# Fitting a nanobody to a GIY-YIG domain-containing protein

The nanobody studied here covers a mostly helical surface of its target, a GIY-YIG domain-containing protein. Arginines lie among hydrophobic side chains on the helices, and a neighbouring strand adds a tyrosine and a lysine. All structures and binding effects here are computed, not measured, and may be mistaken.

Target sequence: MPTKRPGRYWAYLLQCADGTYYAGSTNDVAGRIRLHNAGRGAKYVRGRAPASLVYMKRYHSCSTAMAAEWRLKRLTRREKMRLALAYKRVKHGAPLHY

Starting nanobody: QVQLQESGGGLVQPGGSLRLSCAASGRISRIDLMSWFRQAPGKEREFVAVALKILGDTFYADSVQGRFTVSRDDAKNTVYLQMNSLKPEDTAVYYCAISLGDSDSLDYDYWGQGTQVTVSA

Predicted starting complex, target first:
Amino acid sequence: MPTKRPGRYWAYLLQCADGTYYAGSTNDVAGRIRLHNAGRGAKYVRGRAPASLVYMKRYHSCSTAMAAEWRLKRLTRREKMRLALAYKRVKHGAPLHY
Amino acid sequence: QVQLQESGGGLVQPGGSLRLSCAASGRISRIDLMSWFRQAPGKEREFVAVALKILGDTFYADSVQGRFTVSRDDAKNTVYLQMNSLKPEDTAVYYCAISLGDSDSLDYDYWGQGTQVTVSA
Repeated sequence: MPTKRPGRYWAYLLQCADGTYYAGSTNDVAGRIRLHNAGRGAKYVRGRAPASLVYMKRYHSCSTAMAAEWRLKRLTRREKMRLALAYKRVKHGAPLHY
Repeated sequence: QVQLQESGGGLVQPGGSLRLSCAASGRISRIDLMSWFRQAPGKEREFVAVALKILGDTFYADSVQGRFTVSRDDAKNTVYLQMNSLKPEDTAVYYCAISLGDSDSLDYDYWGQGTQVTVSA
């Protein structure tokens, strides 16, 4: 049954099983992660499952989420790791909105 | 060896605005997270907002999204919280907290003493 999604989009970062990072954008983070881990998502993640969510941020439009994804992809591996650690500290202090 | 001092709290009417400041002093080379928390009487302390060093990212609790703006001035080691459209449910003691990011600990490294914000008619 098709469901029209409201204008909520996300840029996100996964840490793959080999410790590498994958950046993406989506309107359904939980569903996208399930597809990645079932081998039905991005080629990069298929050989590196399971992958876990380590950062996400919400945007009101697809274009701003995609721009944020491009910013994430330009980060070095070390910068992605530091971002993931900072995000964990934020979650540890209190739940964030999804 | 690091001390945090919040300021800018007070009494305001609903719909009003306040700006909180929190200055960090002591031996500090880098601050990874600069955050605000609040605690109302009889309730658990809750996250309000955070300013990250990397990418200049900010995150907000749902209850304040769109009304509050967090910012930081790294030259002064100071974090600000601009609070607009204040509501009675925003009444709390507001605390700043920082993480230096020099370890893998999930805890914040230092906490301020708090500043009272009261929103009432």

Numbering is sequential along each chain, with no antibody scheme applied. The nanobody's binding loops are CDR1, CDR2 and CDR3.

At the start, Asp32 in CDR1 forms a salt bridge with target Arg82. In CDR2, Leu52, Ile54, Leu55 and Phe59 cover largely hydrophobic surface, while Asp57 engages target Tyr55 and Lys57. Framework Phe47 rests against target Val90. Each variant is made from the running best and compared with it.

## 1. S105T and L106I

What happens when neighbouring CDR3 residues become beta-branched?

Prediction: The variant is predicted to bind better and becomes the running best. Binder Leu106 only grazes target Arg89, whereas Ile106 lies against Leu85 and Arg89 and makes a backbone hydrogen bond to the latter. Binder Thr105 brushes target Leu85, where serine had no lasting contact. Closer packing is a plausible cause, though neither swap is isolated.

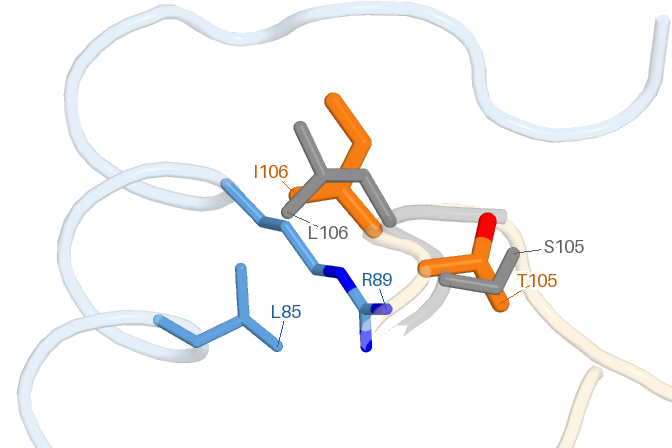
L106I and S105T near target Leu85 and Arg89, with the old binder laid onto the new pose, old side chains gray, new ones orange and target residues blue. The close-ups each come from a single predicted structure, whose polar contacts are dashed; some don't hold up in repeat predictions, and the text doesn't count them.

## 2. T58H and S99E

How does histidine in CDR2 combine with glutamate in CDR3?

Prediction: The pair is expected to hurt and is dropped. Binder Glu99 gains a salt bridge to target Arg82, and binder Phe59 reaches target Ala86, while His58 loses threonine's faint contact with target Lys57. These mostly favorable changes do not explain the result.

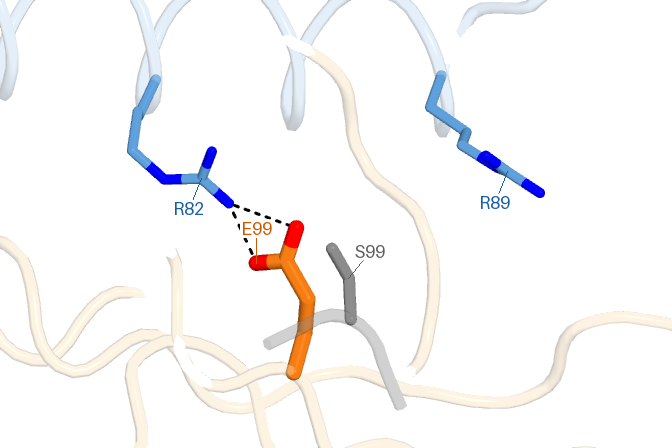
S99E with target Arg82 and Arg89.

## 3. F59D

What follows from replacing a CDR2 aromatic ring with a small acid?

Prediction: The swap is predicted to impair binding severely, so phenylalanine stays. Binder Phe59 nestles against target Tyr55, Tyr87 and Val90; with aspartate, the nanobody cannot be placed reliably. This patch probably needs a broad nonpolar partner and offers little to repay stripping water from a carboxylate.

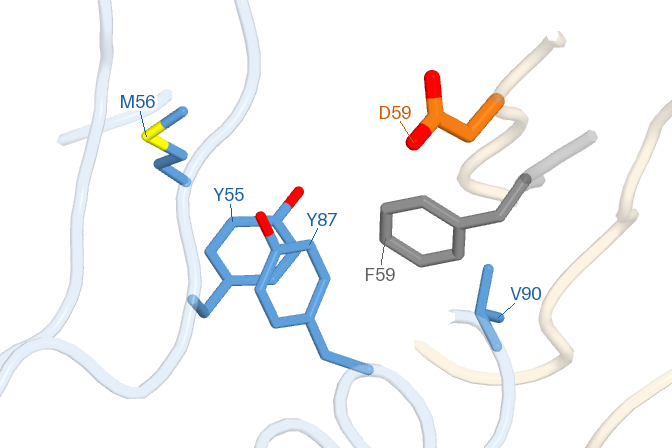
F59D with target Tyr55, Met56, Tyr87 and Val90.

## 4. S99D

What does aspartate do at this CDR3 position?

Prediction: It is predicted to improve binding and joins the running best. Binder Ser99 has no stable partner, but Asp99 forms a salt bridge with target Arg82, and binder Ile106 gains contact with target Ala86. Glutamate made that bridge in variant 2, so either the shorter acid fits more comfortably or T58H masked a benefit.

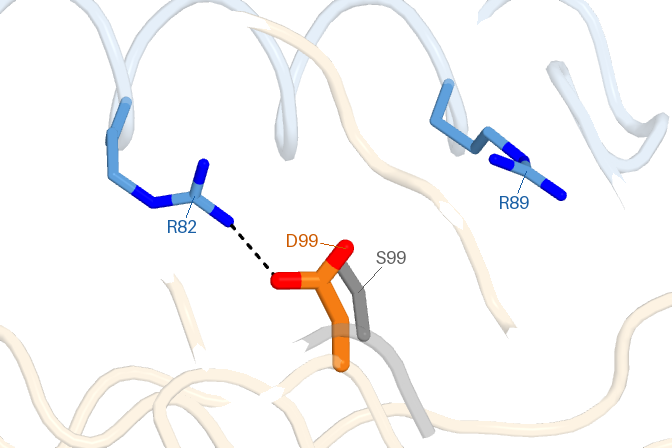
S99D with target Arg82 and Arg89.

## 5. I54K, L55Y and D99W

How do lysine and tyrosine in CDR2 fare alongside tryptophan in CDR3?

Prediction: This variant is predicted to bind far worse and is discarded. In the running best, binder Ile54 meets target Leu75 and Glu79, binder Leu55 meets target Arg71, Leu72 and Leu75, and binder Asp99 pairs with target Arg82. No dependable pose remains afterward. Added bulk, a charge near leucines and the missing acid could each contribute.

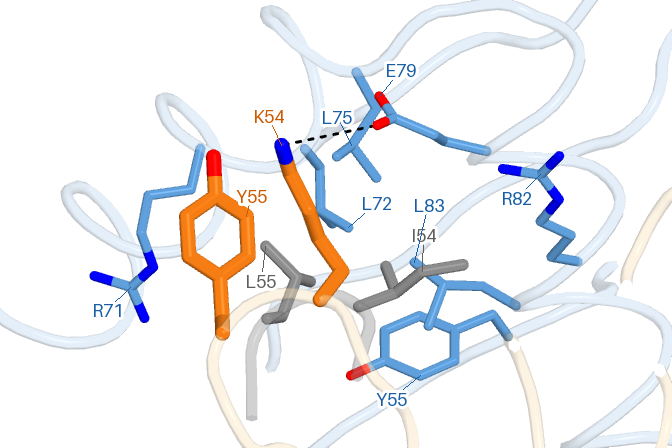
L55Y and I54K with target residues including Arg71, Leu72, Leu75 and Glu79.

## 6. D57Y, D102G and D107E

What comes of replacing one aspartate in CDR2 and two in CDR3?

Prediction: Binding is expected to stay about the same, and the swaps are not kept. Binder Tyr57 gives up aspartate's hydrogen bond to target Tyr55 and salt bridge to Lys57, but leans on target Tyr55 and Leu83. Binder Leu52 and Phe59 also gain packing, which may offset the lost polar bonds. In CDR3, positions 102 and 107 remain marginal, and Asp104 loses contact with target Met81.

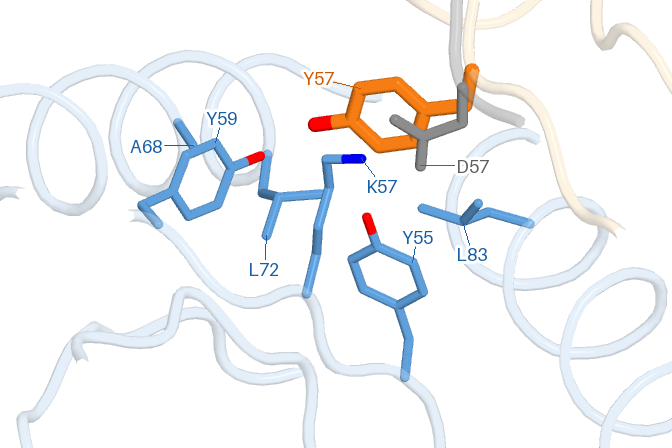
D57Y with target residues including Tyr55, Lys57 and Leu83.

## 7. D57E

Does lengthening this CDR2 acid by one carbon matter?

Prediction: The swap is expected to help and is carried forward. Like aspartate, binder Glu57 hydrogen-bonds to target Tyr55 and forms a salt bridge with target Lys57. Nearby, binder Phe59 gains contact with target Ala86. The extra reach may preserve the polar bonds while letting the loop settle more comfortably.

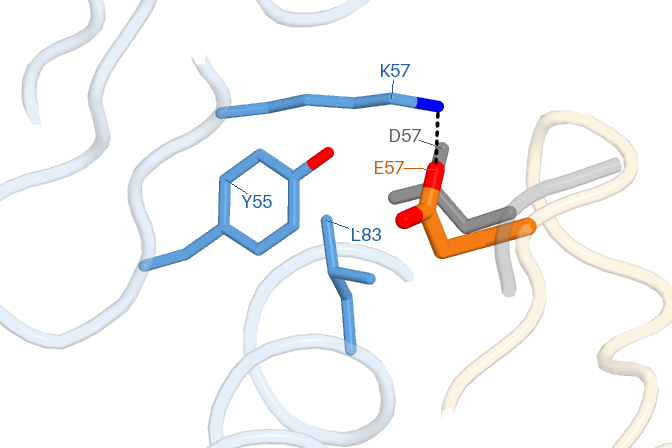
D57E with target Tyr55, Lys57 and Leu83.

## 8. F59P, D104S and T105L

What is the effect of proline in CDR2 with serine and leucine in CDR3?

Prediction: Together they are predicted to impair binding greatly, and none is kept. Beforehand, binder Phe59 covers target Tyr55, Ala86, Tyr87 and Val90. Binder Asp104 pairs with target Arg78 and touches Met81, while binder Thr105 makes a backbone hydrogen bond to target Arg82. The variant has no trustworthy pose. Losing the ring is a likely cause, given variant 3, but the other swaps may add to it.

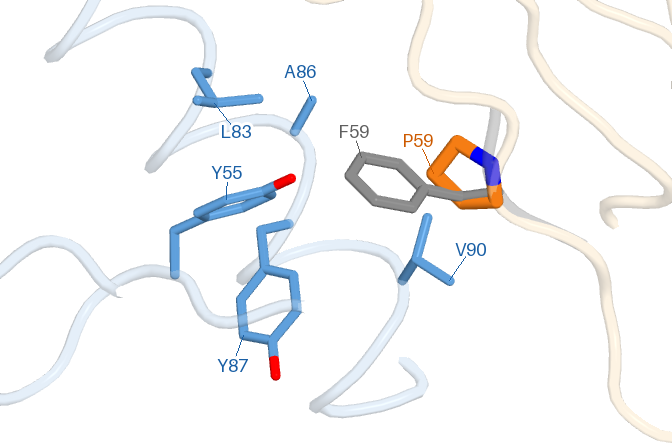
F59P, with the variant laid onto the earlier design's pose, beside target Tyr55, Leu83, Ala86, Tyr87 and Val90.

## 9. G101Y

What happens when a CDR3 glycine acquires an aromatic side chain?

Prediction: The nanobody is predicted to bind worse, so glycine stays. Binder Gly101 makes a backbone hydrogen bond to target Arg78. Tyrosine loses it, instead lying across target Arg78, Glu79 and Arg82, while binder Arg30 gains a salt bridge to target Glu79. The backbone bond, or a loop shape that glycine permits, seems worth more than the added contacts.

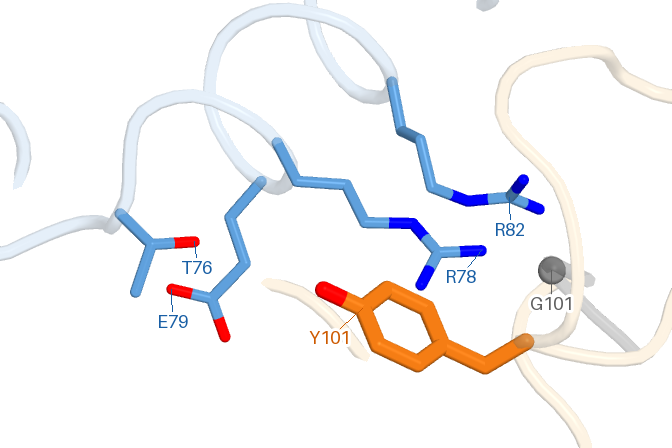
G101Y with target Thr76, Arg78, Glu79 and Arg82.

## 10. S103T

How does CDR3 respond to an extra methyl group here?

Prediction: Binding is predicted to be essentially unchanged, and the running best keeps serine. With either residue, binder position 103 makes backbone hydrogen bonds to target Arg78 and Arg82. Because these involve the main chain, a modest side-chain change probably matters little.

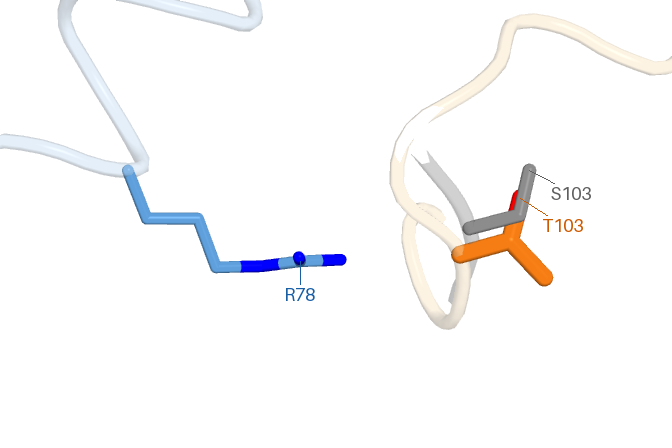
S103T with target Arg78.

## 11. I54L and S103V

What do leucine in CDR2 and valine in CDR3 do together?

Prediction: They are expected to hurt and are set aside. Binder Leu54 retains isoleucine's contacts with target Leu75 and Glu79 but loses Arg82. Binder Val103 preserves the backbone bonds to target Arg78 and Arg82. Gains elsewhere, between binder Phe59 and target Leu83 and between binder Asp104 and target Arg82, apparently fall short. Either altered packing at 54 or valine's effect on the loop could be responsible.

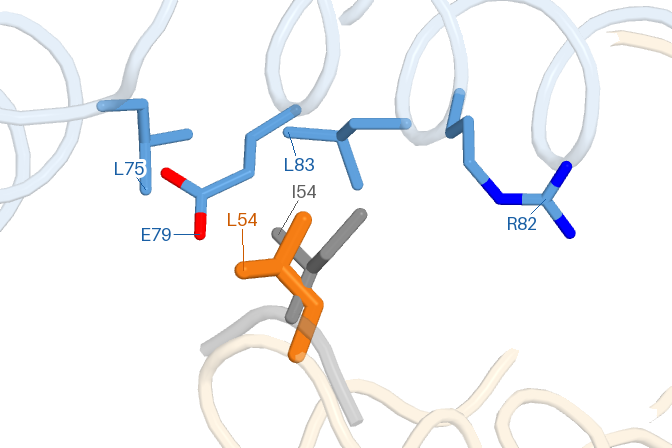
I54L with target Leu75, Glu79, Arg82 and Leu83.

## 12. D32N, D99S and D102L

What if three aspartates across CDR1 and CDR3 become neutral?

Prediction: The variant is predicted to bind much worse and is rejected. Binder Asp32 and Asp99 both form salt bridges with target Arg82, while binder Asp102 only skims target Arg78. After the swaps, no convincing bound arrangement emerges. Depriving Arg82 of its acidic partners is the likeliest explanation, though the individual effects cannot be separated.

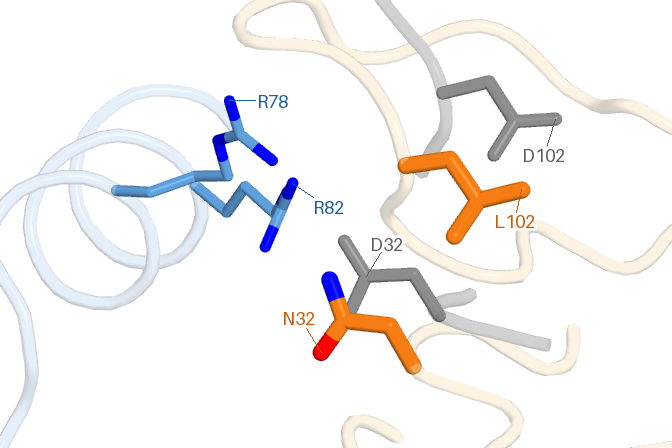
D32N and D102L with target Arg78 and Arg82.

## 13. E57Q and G101Y

How does an amide in CDR2 combine with tyrosine in CDR3?

Prediction: The combination is expected to hurt badly, and the running best stands. Binder Gln57 keeps the hydrogen bond to target Tyr55 and rests against Tyr55 and Leu83, but loses the salt bridge to target Lys57. Binder Tyr101 again lacks the backbone bond to target Arg78. Since G101Y alone is less damaging, E57Q appears to add a penalty. Glutamine may be too small to replace the charge pair with packing, as tyrosine perhaps did in variant 6.

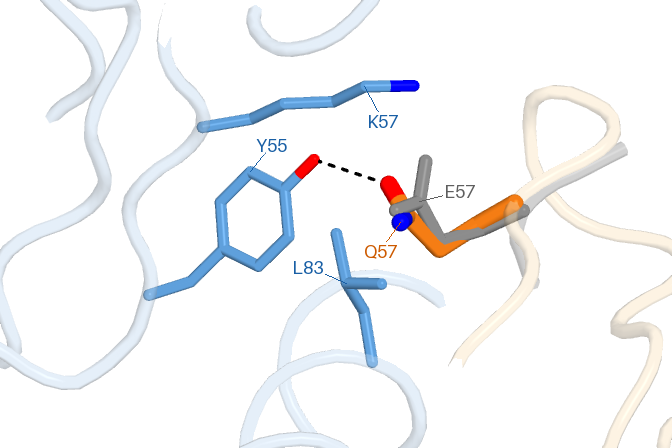
E57Q with target Tyr55, Lys57 and Leu83.

## 14. Y108A

What follows from trimming a CDR3 tyrosine to alanine?

Prediction: Little change in binding is expected, and tyrosine is retained. Binder Tyr108 has only glancing contact with target Leu96 and Tyr98, and alanine still brushes the latter. The ring seems to contribute little at this edge of the interface.

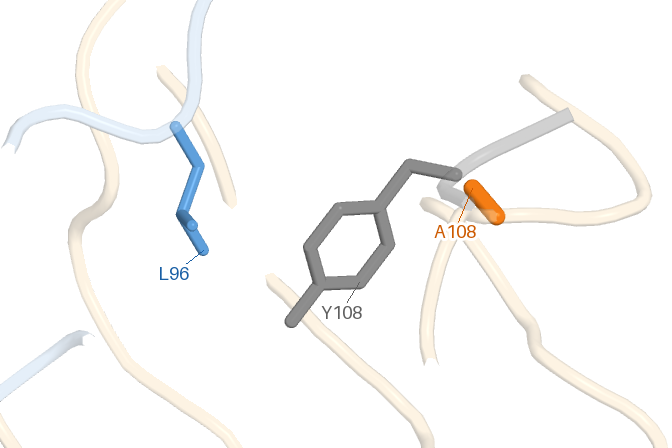
Y108A with target Leu96.

## 15. I106A

What follows from trimming a CDR3 isoleucine to alanine?

Prediction: This swap is predicted to impair binding sharply, so isoleucine stays. Binder Ile106 fits against target Leu85, Ala86 and Arg89. Alanine makes a backbone hydrogen bond to Arg89, but its packing shrinks to Leu85 alone. The site appears to need a larger nonpolar side chain, for which even arginine's hydrocarbon stem can be a partner.

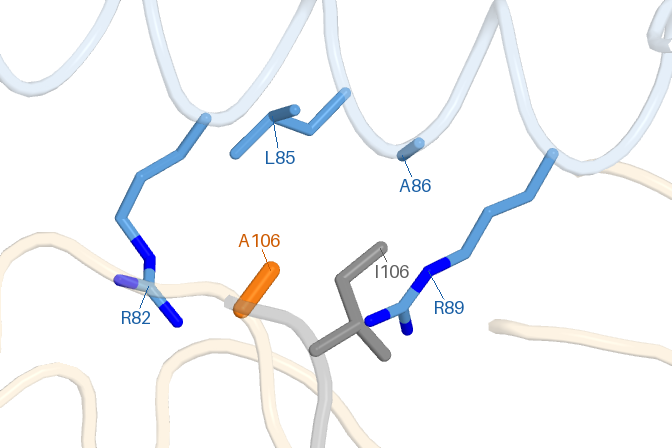
I106A with target Arg82, Leu85, Ala86 and Arg89.

## 16. D99N, T105S and I106L

What if CDR3 takes an amide at 99 and returns to its starting residues at 105 and 106?

Prediction: The variant is predicted to bind about equally well and is not adopted. Binder Asn99 trades the salt bridge with target Arg82 for a hydrogen bond, and Ser105 loses threonine's backbone bond to that arginine. Binder Leu106, however, spreads across target Arg82, Leu85, Ala86 and Arg89, with a backbone bond to Arg89. These changes may cancel. Leucine makes far more contact here than at the start, suggesting that its fit depends on its neighbours.

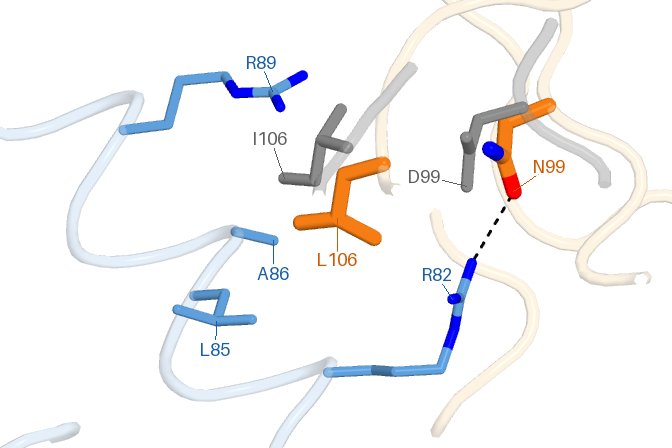
I106L and D99N with target Arg82, Leu85, Ala86 and Arg89.

## 17. D102R, S103A and D107R

How does CDR3 fare with two charge reversals and an alanine?

Prediction: The swaps are predicted to improve binding, and all enter the running best. The contacts do not show why. As before, binder position 102 only grazes target Arg78, position 103 makes backbone bonds to target Arg78 and Arg82, and position 107 has no persistent partner. Binder Asp104 and Ile106 even lose contact with target Met81 and Ala86, respectively. No single swap can take the credit.

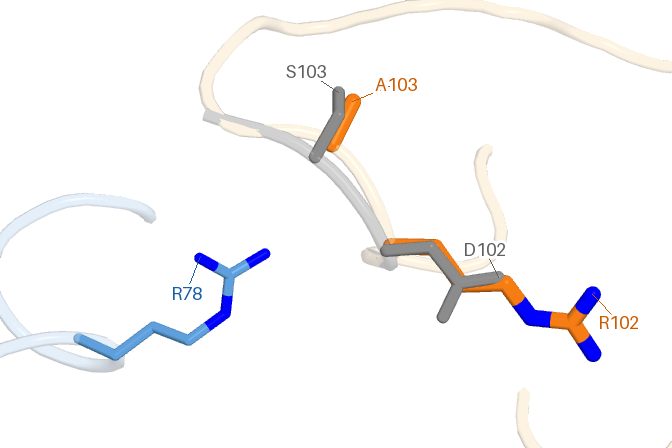
S103A and D102R with target Arg78.

## 18. D32E and L33R

What do a longer acid and an adjacent arginine do in CDR1?

Prediction: They are expected to hurt severely and are not kept. Binder Asp32 pairs with target Arg82, and binder Leu33 lightly touches target Arg82 and Ala86; the variant yields no reliable placement. The new arginine may repel Arg82 or crowd the interface, or glutamate may misalign the salt bridge.

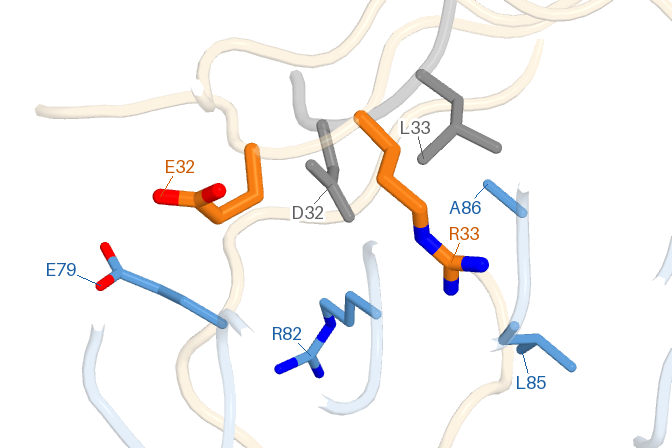
D32E and L33R with target Glu79, Arg82, Leu85 and Ala86.

## The resulting design

Variant 17 is the best overall, carrying D57E, S99D, D102R, S103A, S105T, L106I and D107R. It is predicted to bind far better than the starting nanobody, with moderate confidence in the modelled interface.

Final sequence: QVQLQESGGGLVQPGGSLRLSCAASGRISRIDLMSWFRQAPGKEREFVAVALKILGETFYADSVQGRFTVSRDDAKNTVYLQMNSLKPEDTAVYYCAIDLGRADTIRYDYWGQGTQVTVSA

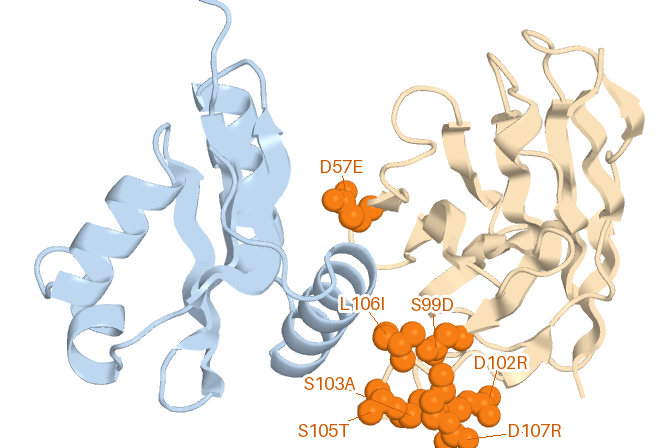
The whole final complex, with the target pale blue, the binder pale orange and side chains that differ from the start as orange spheres.

## What this target wants from a binder

The predictions favor acids placed against particular basic residues: binder Asp32 and Asp99 at target Arg82, binder Asp104 at target Arg78, and binder Glu57 at target Lys57. Single swaps support aspartate over serine at 99 and glutamate over aspartate at 57. Placement seems to matter more than net charge, since the best design has arginines at peripheral positions 102 and 107.

They also favor substantial nonpolar side chains: binder Phe59 against target Tyr55, Tyr87 and Val90, and isoleucine, or in some settings leucine, at binder position 106 against target Leu85 and Arg89. Binder Phe47, Leu52, Ile54 and Leu55 extend this cover, though none is tested alone.

In CDR3, the favored design makes backbone hydrogen bonds from positions 101, 103 and 105 to the target's Arg78 and Arg82 region. Glycine suits 101, while 103 accepts serine, threonine or alanine.

The predictions argue against removing the binder's ring at 59, shrinking 106 to alanine, putting a bulky ring at 101 or neutralizing 32 and 99 together. Glutamine at 57 and the D32E and L33R pair also look unfavorable.